The starting design was a nanobody, and it had no settled way of sitting on its target, a transcriptional regulator from Stappiaceae (possibly just one domain of it). Nobody measured binding here: every structure and outcome came from a prediction model.

The target read: MESESQLGLATVLSVCNGPSSLSRKLGGHPTPQAISQWNRVPAERVPEISNVTGVPRHVIRPDLYQVPSLAREQSSSSPQTSKNVGVDP

The nanobody began as: DVQLVESGGGLVQAGGSLRVSCAASGRTSNIYTMGWFRQAPGKEREFVAAILLIVNLTYYADSVKGRFTISRDSAKNTVYLQMNSLKPEDTAVYYCAASKSPNIERFFLGEVVDYWGQGTQVTVSS

The predicted pose of the binder on its target:
Amino acid sequence: MESESQLGLATVLSVCNGPSSLSRKLGGHPTPQAISQWNRVPAERVPEISNVTGVPRHVIRPDLYQVPSLAREQSSSSPQTSKNVGVDP
Amino acid sequence: DVQLVESGGGLVQAGGSLRVSCAASGRTSNIYTMGWFRQAPGKEREFVAAILLIVNLTYYADSVKGRFTISRDSAKNTVYLQMNSLKPEDTAVYYCAASKSPNIERFFLGEVVDYWGQGTQVTVSS
Repeated sequence: MESESQLGLATVLSVCNGPSSLSRKLGGHPTPQAISQWNRVPAERVPEISNVTGVPRHVIRPDLYQVPSLAREQSSSSPQTSKNVGVDP
Repeated sequence: DVQLVESGGGLVQAGGSLRVSCAASGRTSNIYTMGWFRQAPGKEREFVAAILLIVNLTYYADSVKGRFTISRDSAKNTVYLQMNSLKPEDTAVYYCAASKSPNIERFFLGEVVDYWGQGTQVTVSS
């Protein structure tokens, strides 16, 4: 769970090309320095970061978000999805 | 400039298995999502399976869940679709797809697909 959230943060930073770019996409707050201190994306930041980066919420914080119900024709059954259990209809 | 080359299609009896492959070449460093779509004659292309490459998360259409497995070999930039318990309804041209976006929800709809393969025919006889 912790390592998965670390991978979520790493994915966000990869897509954005680093903390400075992410900070700019978020309007300058939090600062790049604050983002650099994260070991995972803070829960309250996940929706906005998902929106500006395209990274799914369940990738950013798999401990907080399940595979979205908007993927209604999709639920994961692969070994990688044991931590991302889909409970969609 | 990414090129996707599918292989491994063919004819198989119902209940059988087949593995299709998609090799990606070119400037692949910005590819975050790869997957498979299929199109049967007279039908719209539909999502089959996808993998988010950096986190190795996999996603499946309900119609193939439990029967198909997507996997990757990062050393070869190759994605595989293992298809088991095949049904005549699985008969289609299977297309490899790749995206520079991690947005899997739009990928399911084909909206952020940047590259398509040529397709490989899979035919399941009854």

Numbering ran sequentially along each chain, with no antibody scheme. Every replacement was in the binder, and each mutant was built on the baseline, the best design up to that point.

The first mutant combined Y32V in CDR1 with T58Q in CDR2, and its predicted affinity was lower than the baseline's. A ring gave way to a small branched group and a threonine to a longer amide, with no reliable pose before or after.

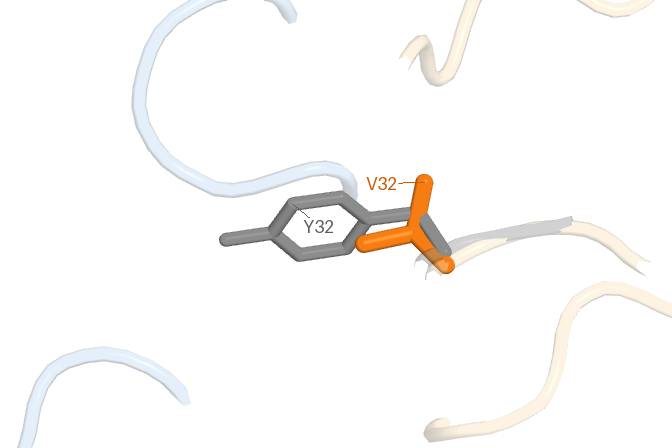
Y32V is shown with no target residue near enough to draw; in close-ups, old side chains are gray, new ones orange and target residues blue. Each close-up shows one of several predicted models, with close polar atoms joined by dashes; only those that persist from model to model count as bonds in the text.

With E105M in CDR3, predicted affinity stayed about level. The glutamate had no dependable placement, whereas methionine lay against the target's P68 and L70. Those nonpolar partners plausibly suited it, but the contact brought no clear gain, and E105 stayed.

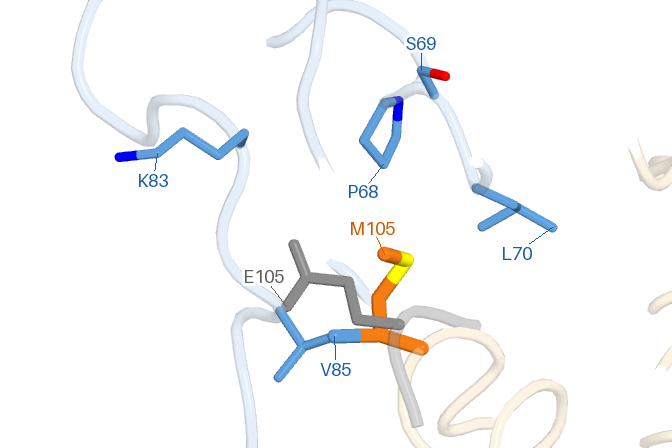
E105M is shown with target P68, S69 and L70.

The computed effect of Y32D on binding was a reduction. It put a short, charged side chain in place of an aromatic one, and with neither version placed reliably, contacts could not explain the drop.

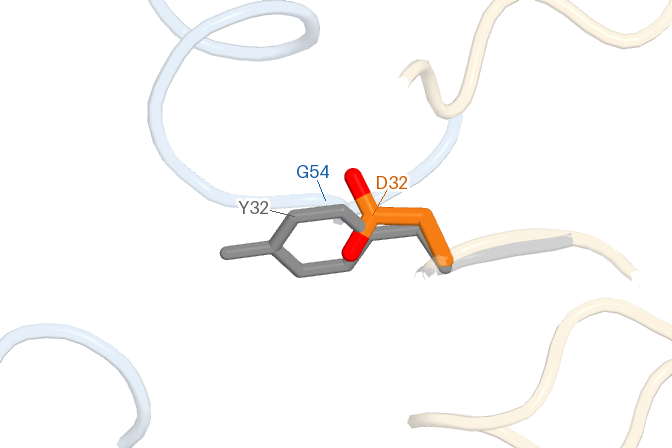
Y32D is shown with target G54.

Swapping in Y32G and T58H gave a weaker binder in the model. Glycine removed a side chain and histidine added a ring, but the pose remained uncertain and the two effects could not be separated.

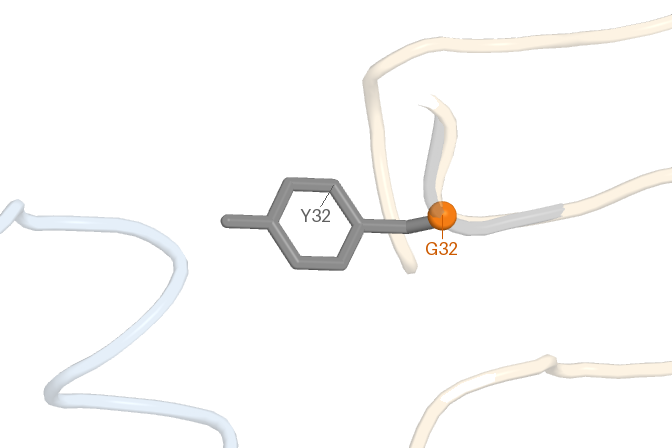
Y32G is shown with no target residue within drawing range.

Y59N, in CDR2, seemingly lowered affinity, as predicted against the baseline. Asparagine could still form hydrogen bonds but lacked tyrosine's reach and broad face. Neither had trustworthy contacts to compare.

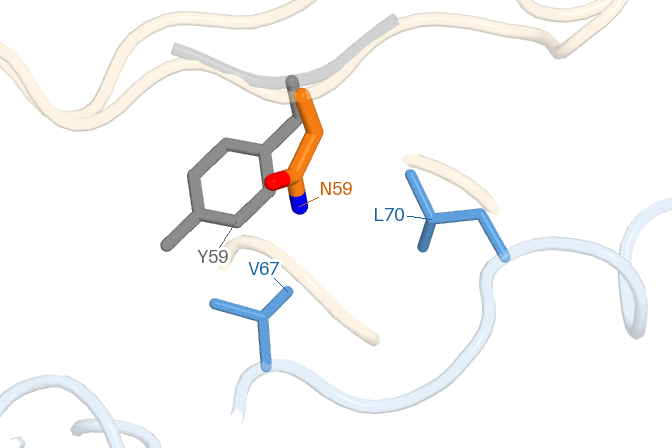
Y59N is shown with target V67 and L70.

For Y32W with L52F in CDR2, expected affinity was diminished. Both replacements added aromatic bulk, yet the nanobody still found no definite seat.

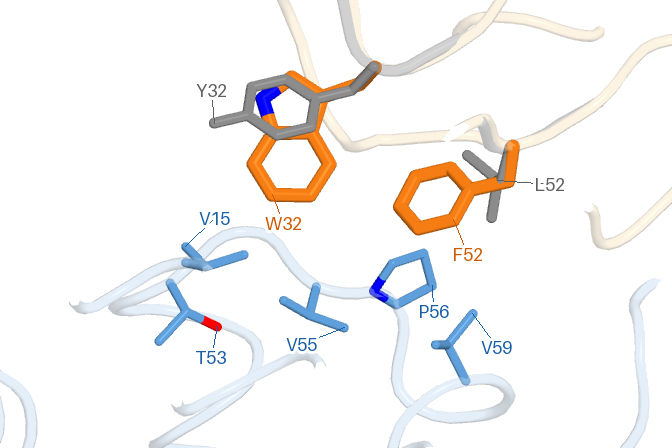
Y32W and L52F are shown with target V15, T53, V55, P56 and V59.

The modelled effect of Y32R with L52H was a reduction in binding. The same positions now held a positive charge and a polar ring, and again no dependable interface emerged to say why.

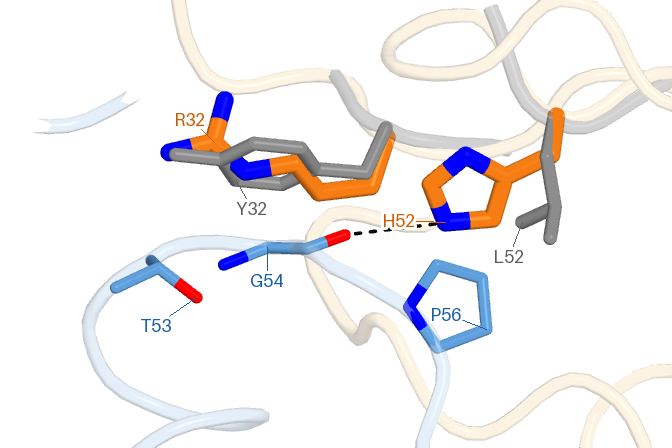
Y32R and L52H are shown with target T53, G54 and P56.

With Y59S and E105V, the nanobody ended up a weaker predicted binder. Both side chains shrank, and one lost its charge. Placement stayed unresolved, so neither could be singled out.

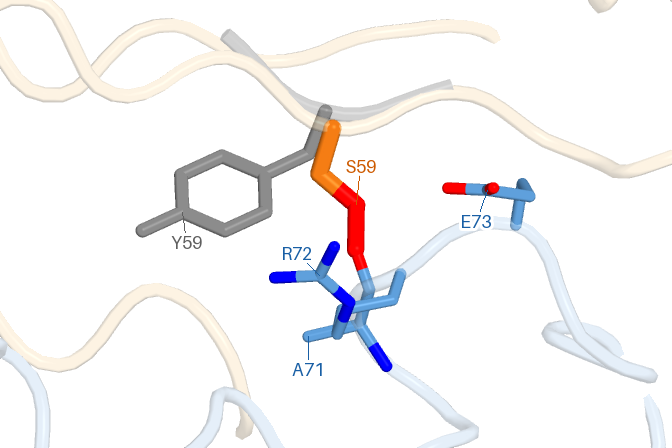
Y59S is shown with target A71, R72 and E73.

The mutant carrying Y32I and, in CDR3, P102T had lower computed affinity than the baseline. Removing proline may have loosened the loop, though there was no firm pose to support that reading.

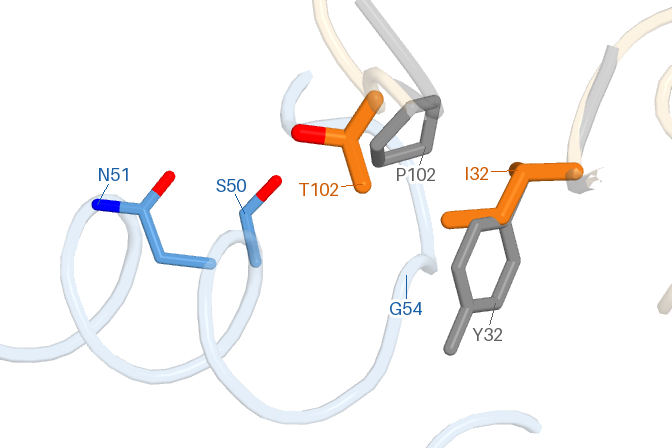
P102T and Y32I are shown with target S50, N51 and G54.

Under Y59L, predicted affinity declined. The pose was still uncertain, but nonpolar leucine had now fared like polar asparagine and serine, suggesting that this position benefited from tyrosine's ring, perhaps together with its hydroxyl.

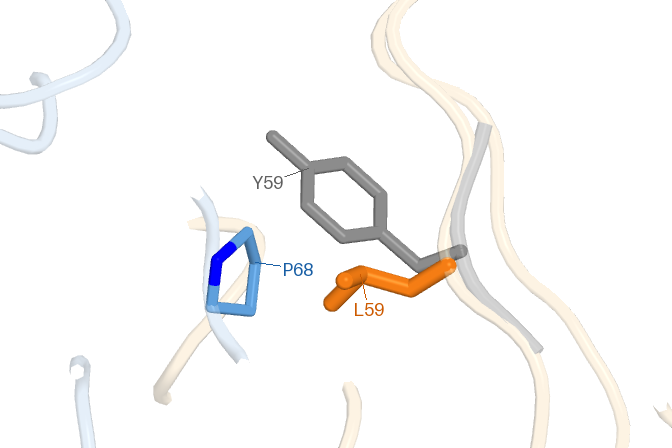
Y59L is shown with target P68.

L52V with N103Y in CDR3 reduced modelled binding. One side chain got shorter and the other much larger, without any reliable contacts to account for the result. The starting design remained the baseline.

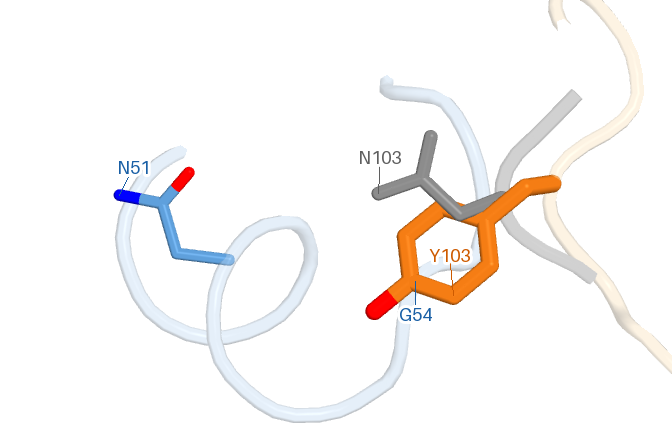
N103Y is shown with target N51 and G54.

Putting in P102Q and F108L, both in CDR3, left a binder expected to be weaker. The loop gave up a rigid proline and an aromatic ring together, and the unsettled pose could not show which mattered.

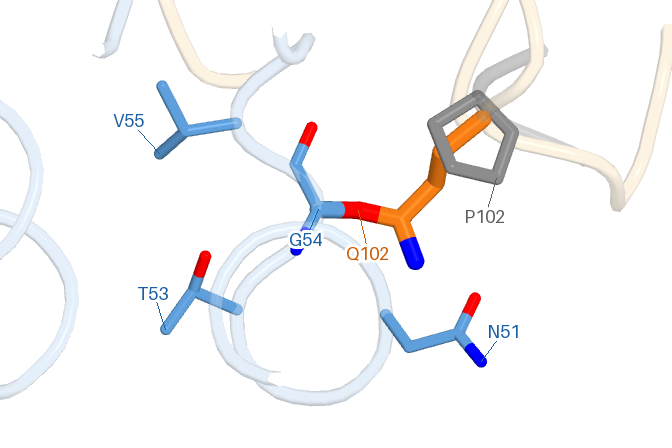
P102Q is shown with target N51, T53, G54 and V55.

The mutant with Y32F and, in CDR3, L109Y had higher predicted affinity than the baseline. Neither old residue had a secure position, but now F32 rested on the target's V15, in a helix, and Y109 on its E73. A ring without a hydroxyl plausibly suited valine's nonpolar surface, while tyrosine could suit more polar surroundings. Neither was tested alone, so the credit went to the pair, and this became the baseline.

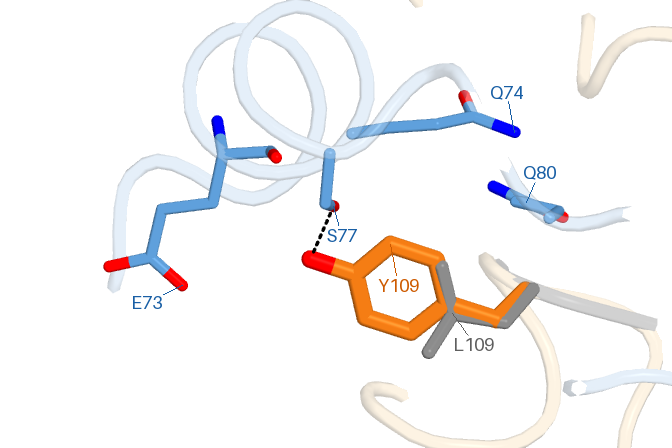
L109Y is shown with target E73, Q74, S77 and Q80.

With V55I in CDR2 and F108Y, computed affinity improved again. The binder's V55 had packed against target L7 and V59, whereas isoleucine only grazed those and T11. Y108 lay on target L70 and A71, just as phenylalanine had. Both replacements kept the character of the old side chain, and the contacts did not explain the gain. Both were carried forward.

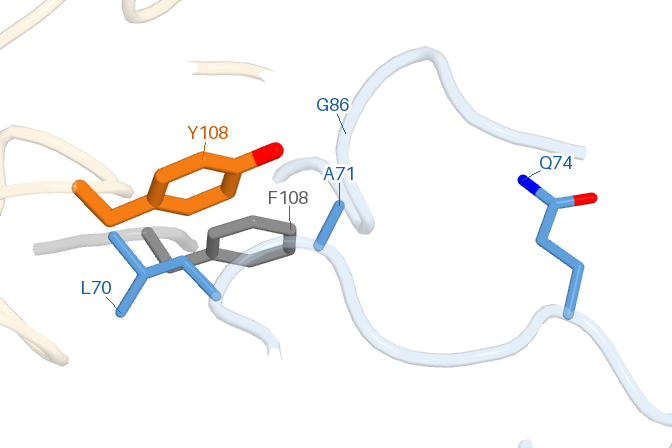
F108Y is shown with target L70, A71, Q74 and G86.

The predicted effect of N103Q was a large improvement. Asparagine had sat against target G54 and made a backbone-to-backbone hydrogen bond with it. Glutamine kept the packing without that bond, and the binder's P102 lost its own contact with G54. Meanwhile, in CDR2, L52 gained contact with target V59, and I54 with target A10 and T11. The longer side chain may have let the nanobody resettle, bringing nonpolar CDR2 residues onto the helices. This mutant became the baseline.

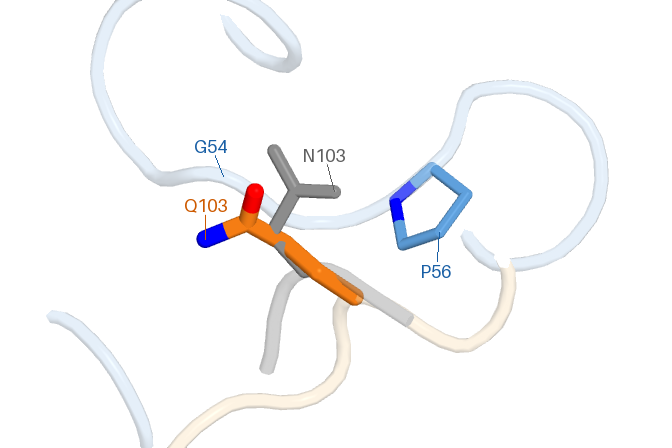
N103Q is shown with target G54 and P56.

Swapping in Y108M made for a far weaker binder in the model. Tyrosine had covered target L70 and A71, and with methionine the pose was no longer reliable. Phenylalanine had reached the same partners, while leucine had appeared in a losing pair, so a flat ring seemed to offer something that greasiness alone did not. Y108 stayed.

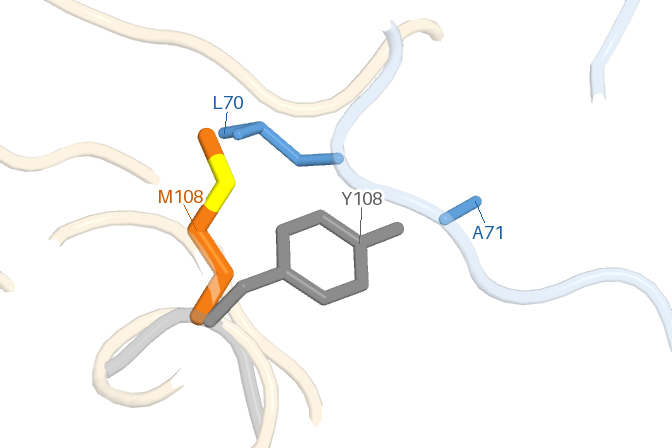
Y108M is shown with target L70 and A71.

L52F together with E111S, in CDR3, gave far lower predicted affinity than the baseline. L52 had packed on target V59 and E111 had formed a salt bridge with target R72, but the mutant had no credible pose. Serine could not supply the charge, and phenylalanine may have fitted less well than leucine. Either or both could have been responsible, and neither was kept.

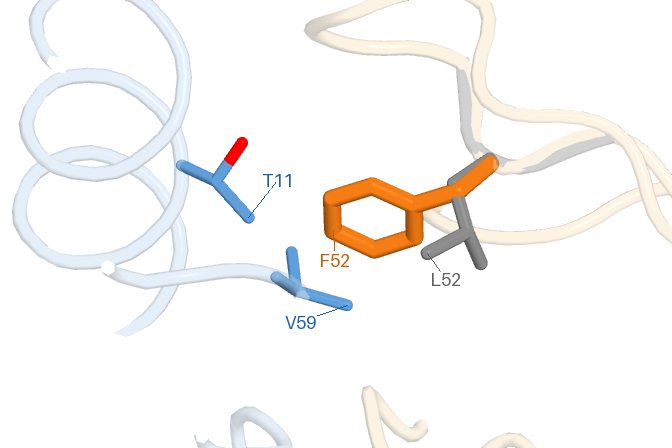
L52F is shown with target T11 and V59.

The best design overall was therefore the one carrying Y32F, V55I, N103Q, F108Y and L109Y. It was predicted to bind far better than the start, with a confidently modelled interface.

Its sequence was: DVQLVESGGGLVQAGGSLRVSCAASGRTSNIFTMGWFRQAPGKEREFVAAILLIINLTYYADSVKGRFTISRDSAKNTVYLQMNSLKPEDTAVYYCAASKSPQIERFYYGEVVDYWGQGTQVTVSS

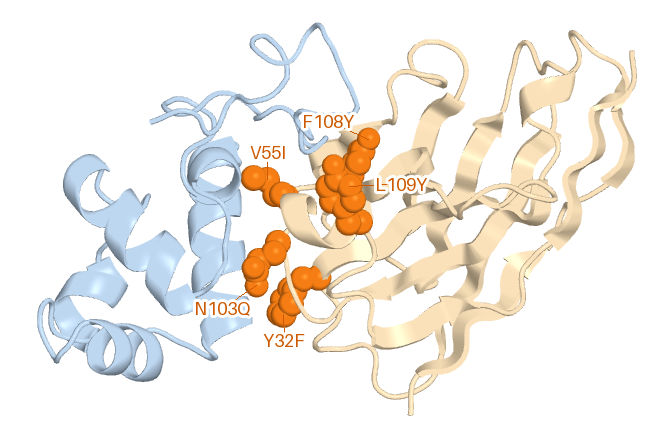
The whole final complex is shown with the target pale blue, the binder pale orange, and side chains that differ from the start as orange spheres.

So what did this target want? On its helices, the predictions favored nonpolar side chains. The binder's F32 covered target S14 and V15, while its L52, I54, I55 and L57 spread over target L7, A10, T11 and V59. They also favored tyrosine at binder position 59, where it hydrogen-bonded to target H58 and packed against that residue, V67 and L70.

Along the target's loops, the favored CDR3 had proline at 102 against target V15, V55 and P56, and glutamine at 103 against target G54. The binder's I104 met target L70, and its E105 lay on target P56 and P68. An aromatic ring at 108 covered target L70 and A71. The binder's Y109 packed on target A71 and R72 and hydrogen-bonded to that arginine's backbone, while the acidic E111 paired with its charge.

The clearest things to avoid, by these predictions, were losing the ring at binder position 108 or 59 and putting aspartate at 32. Other residues than phenylalanine or tyrosine at 32, and replacing L52, P102 or E111, also looked unfavorable, though that evidence came only from paired replacements.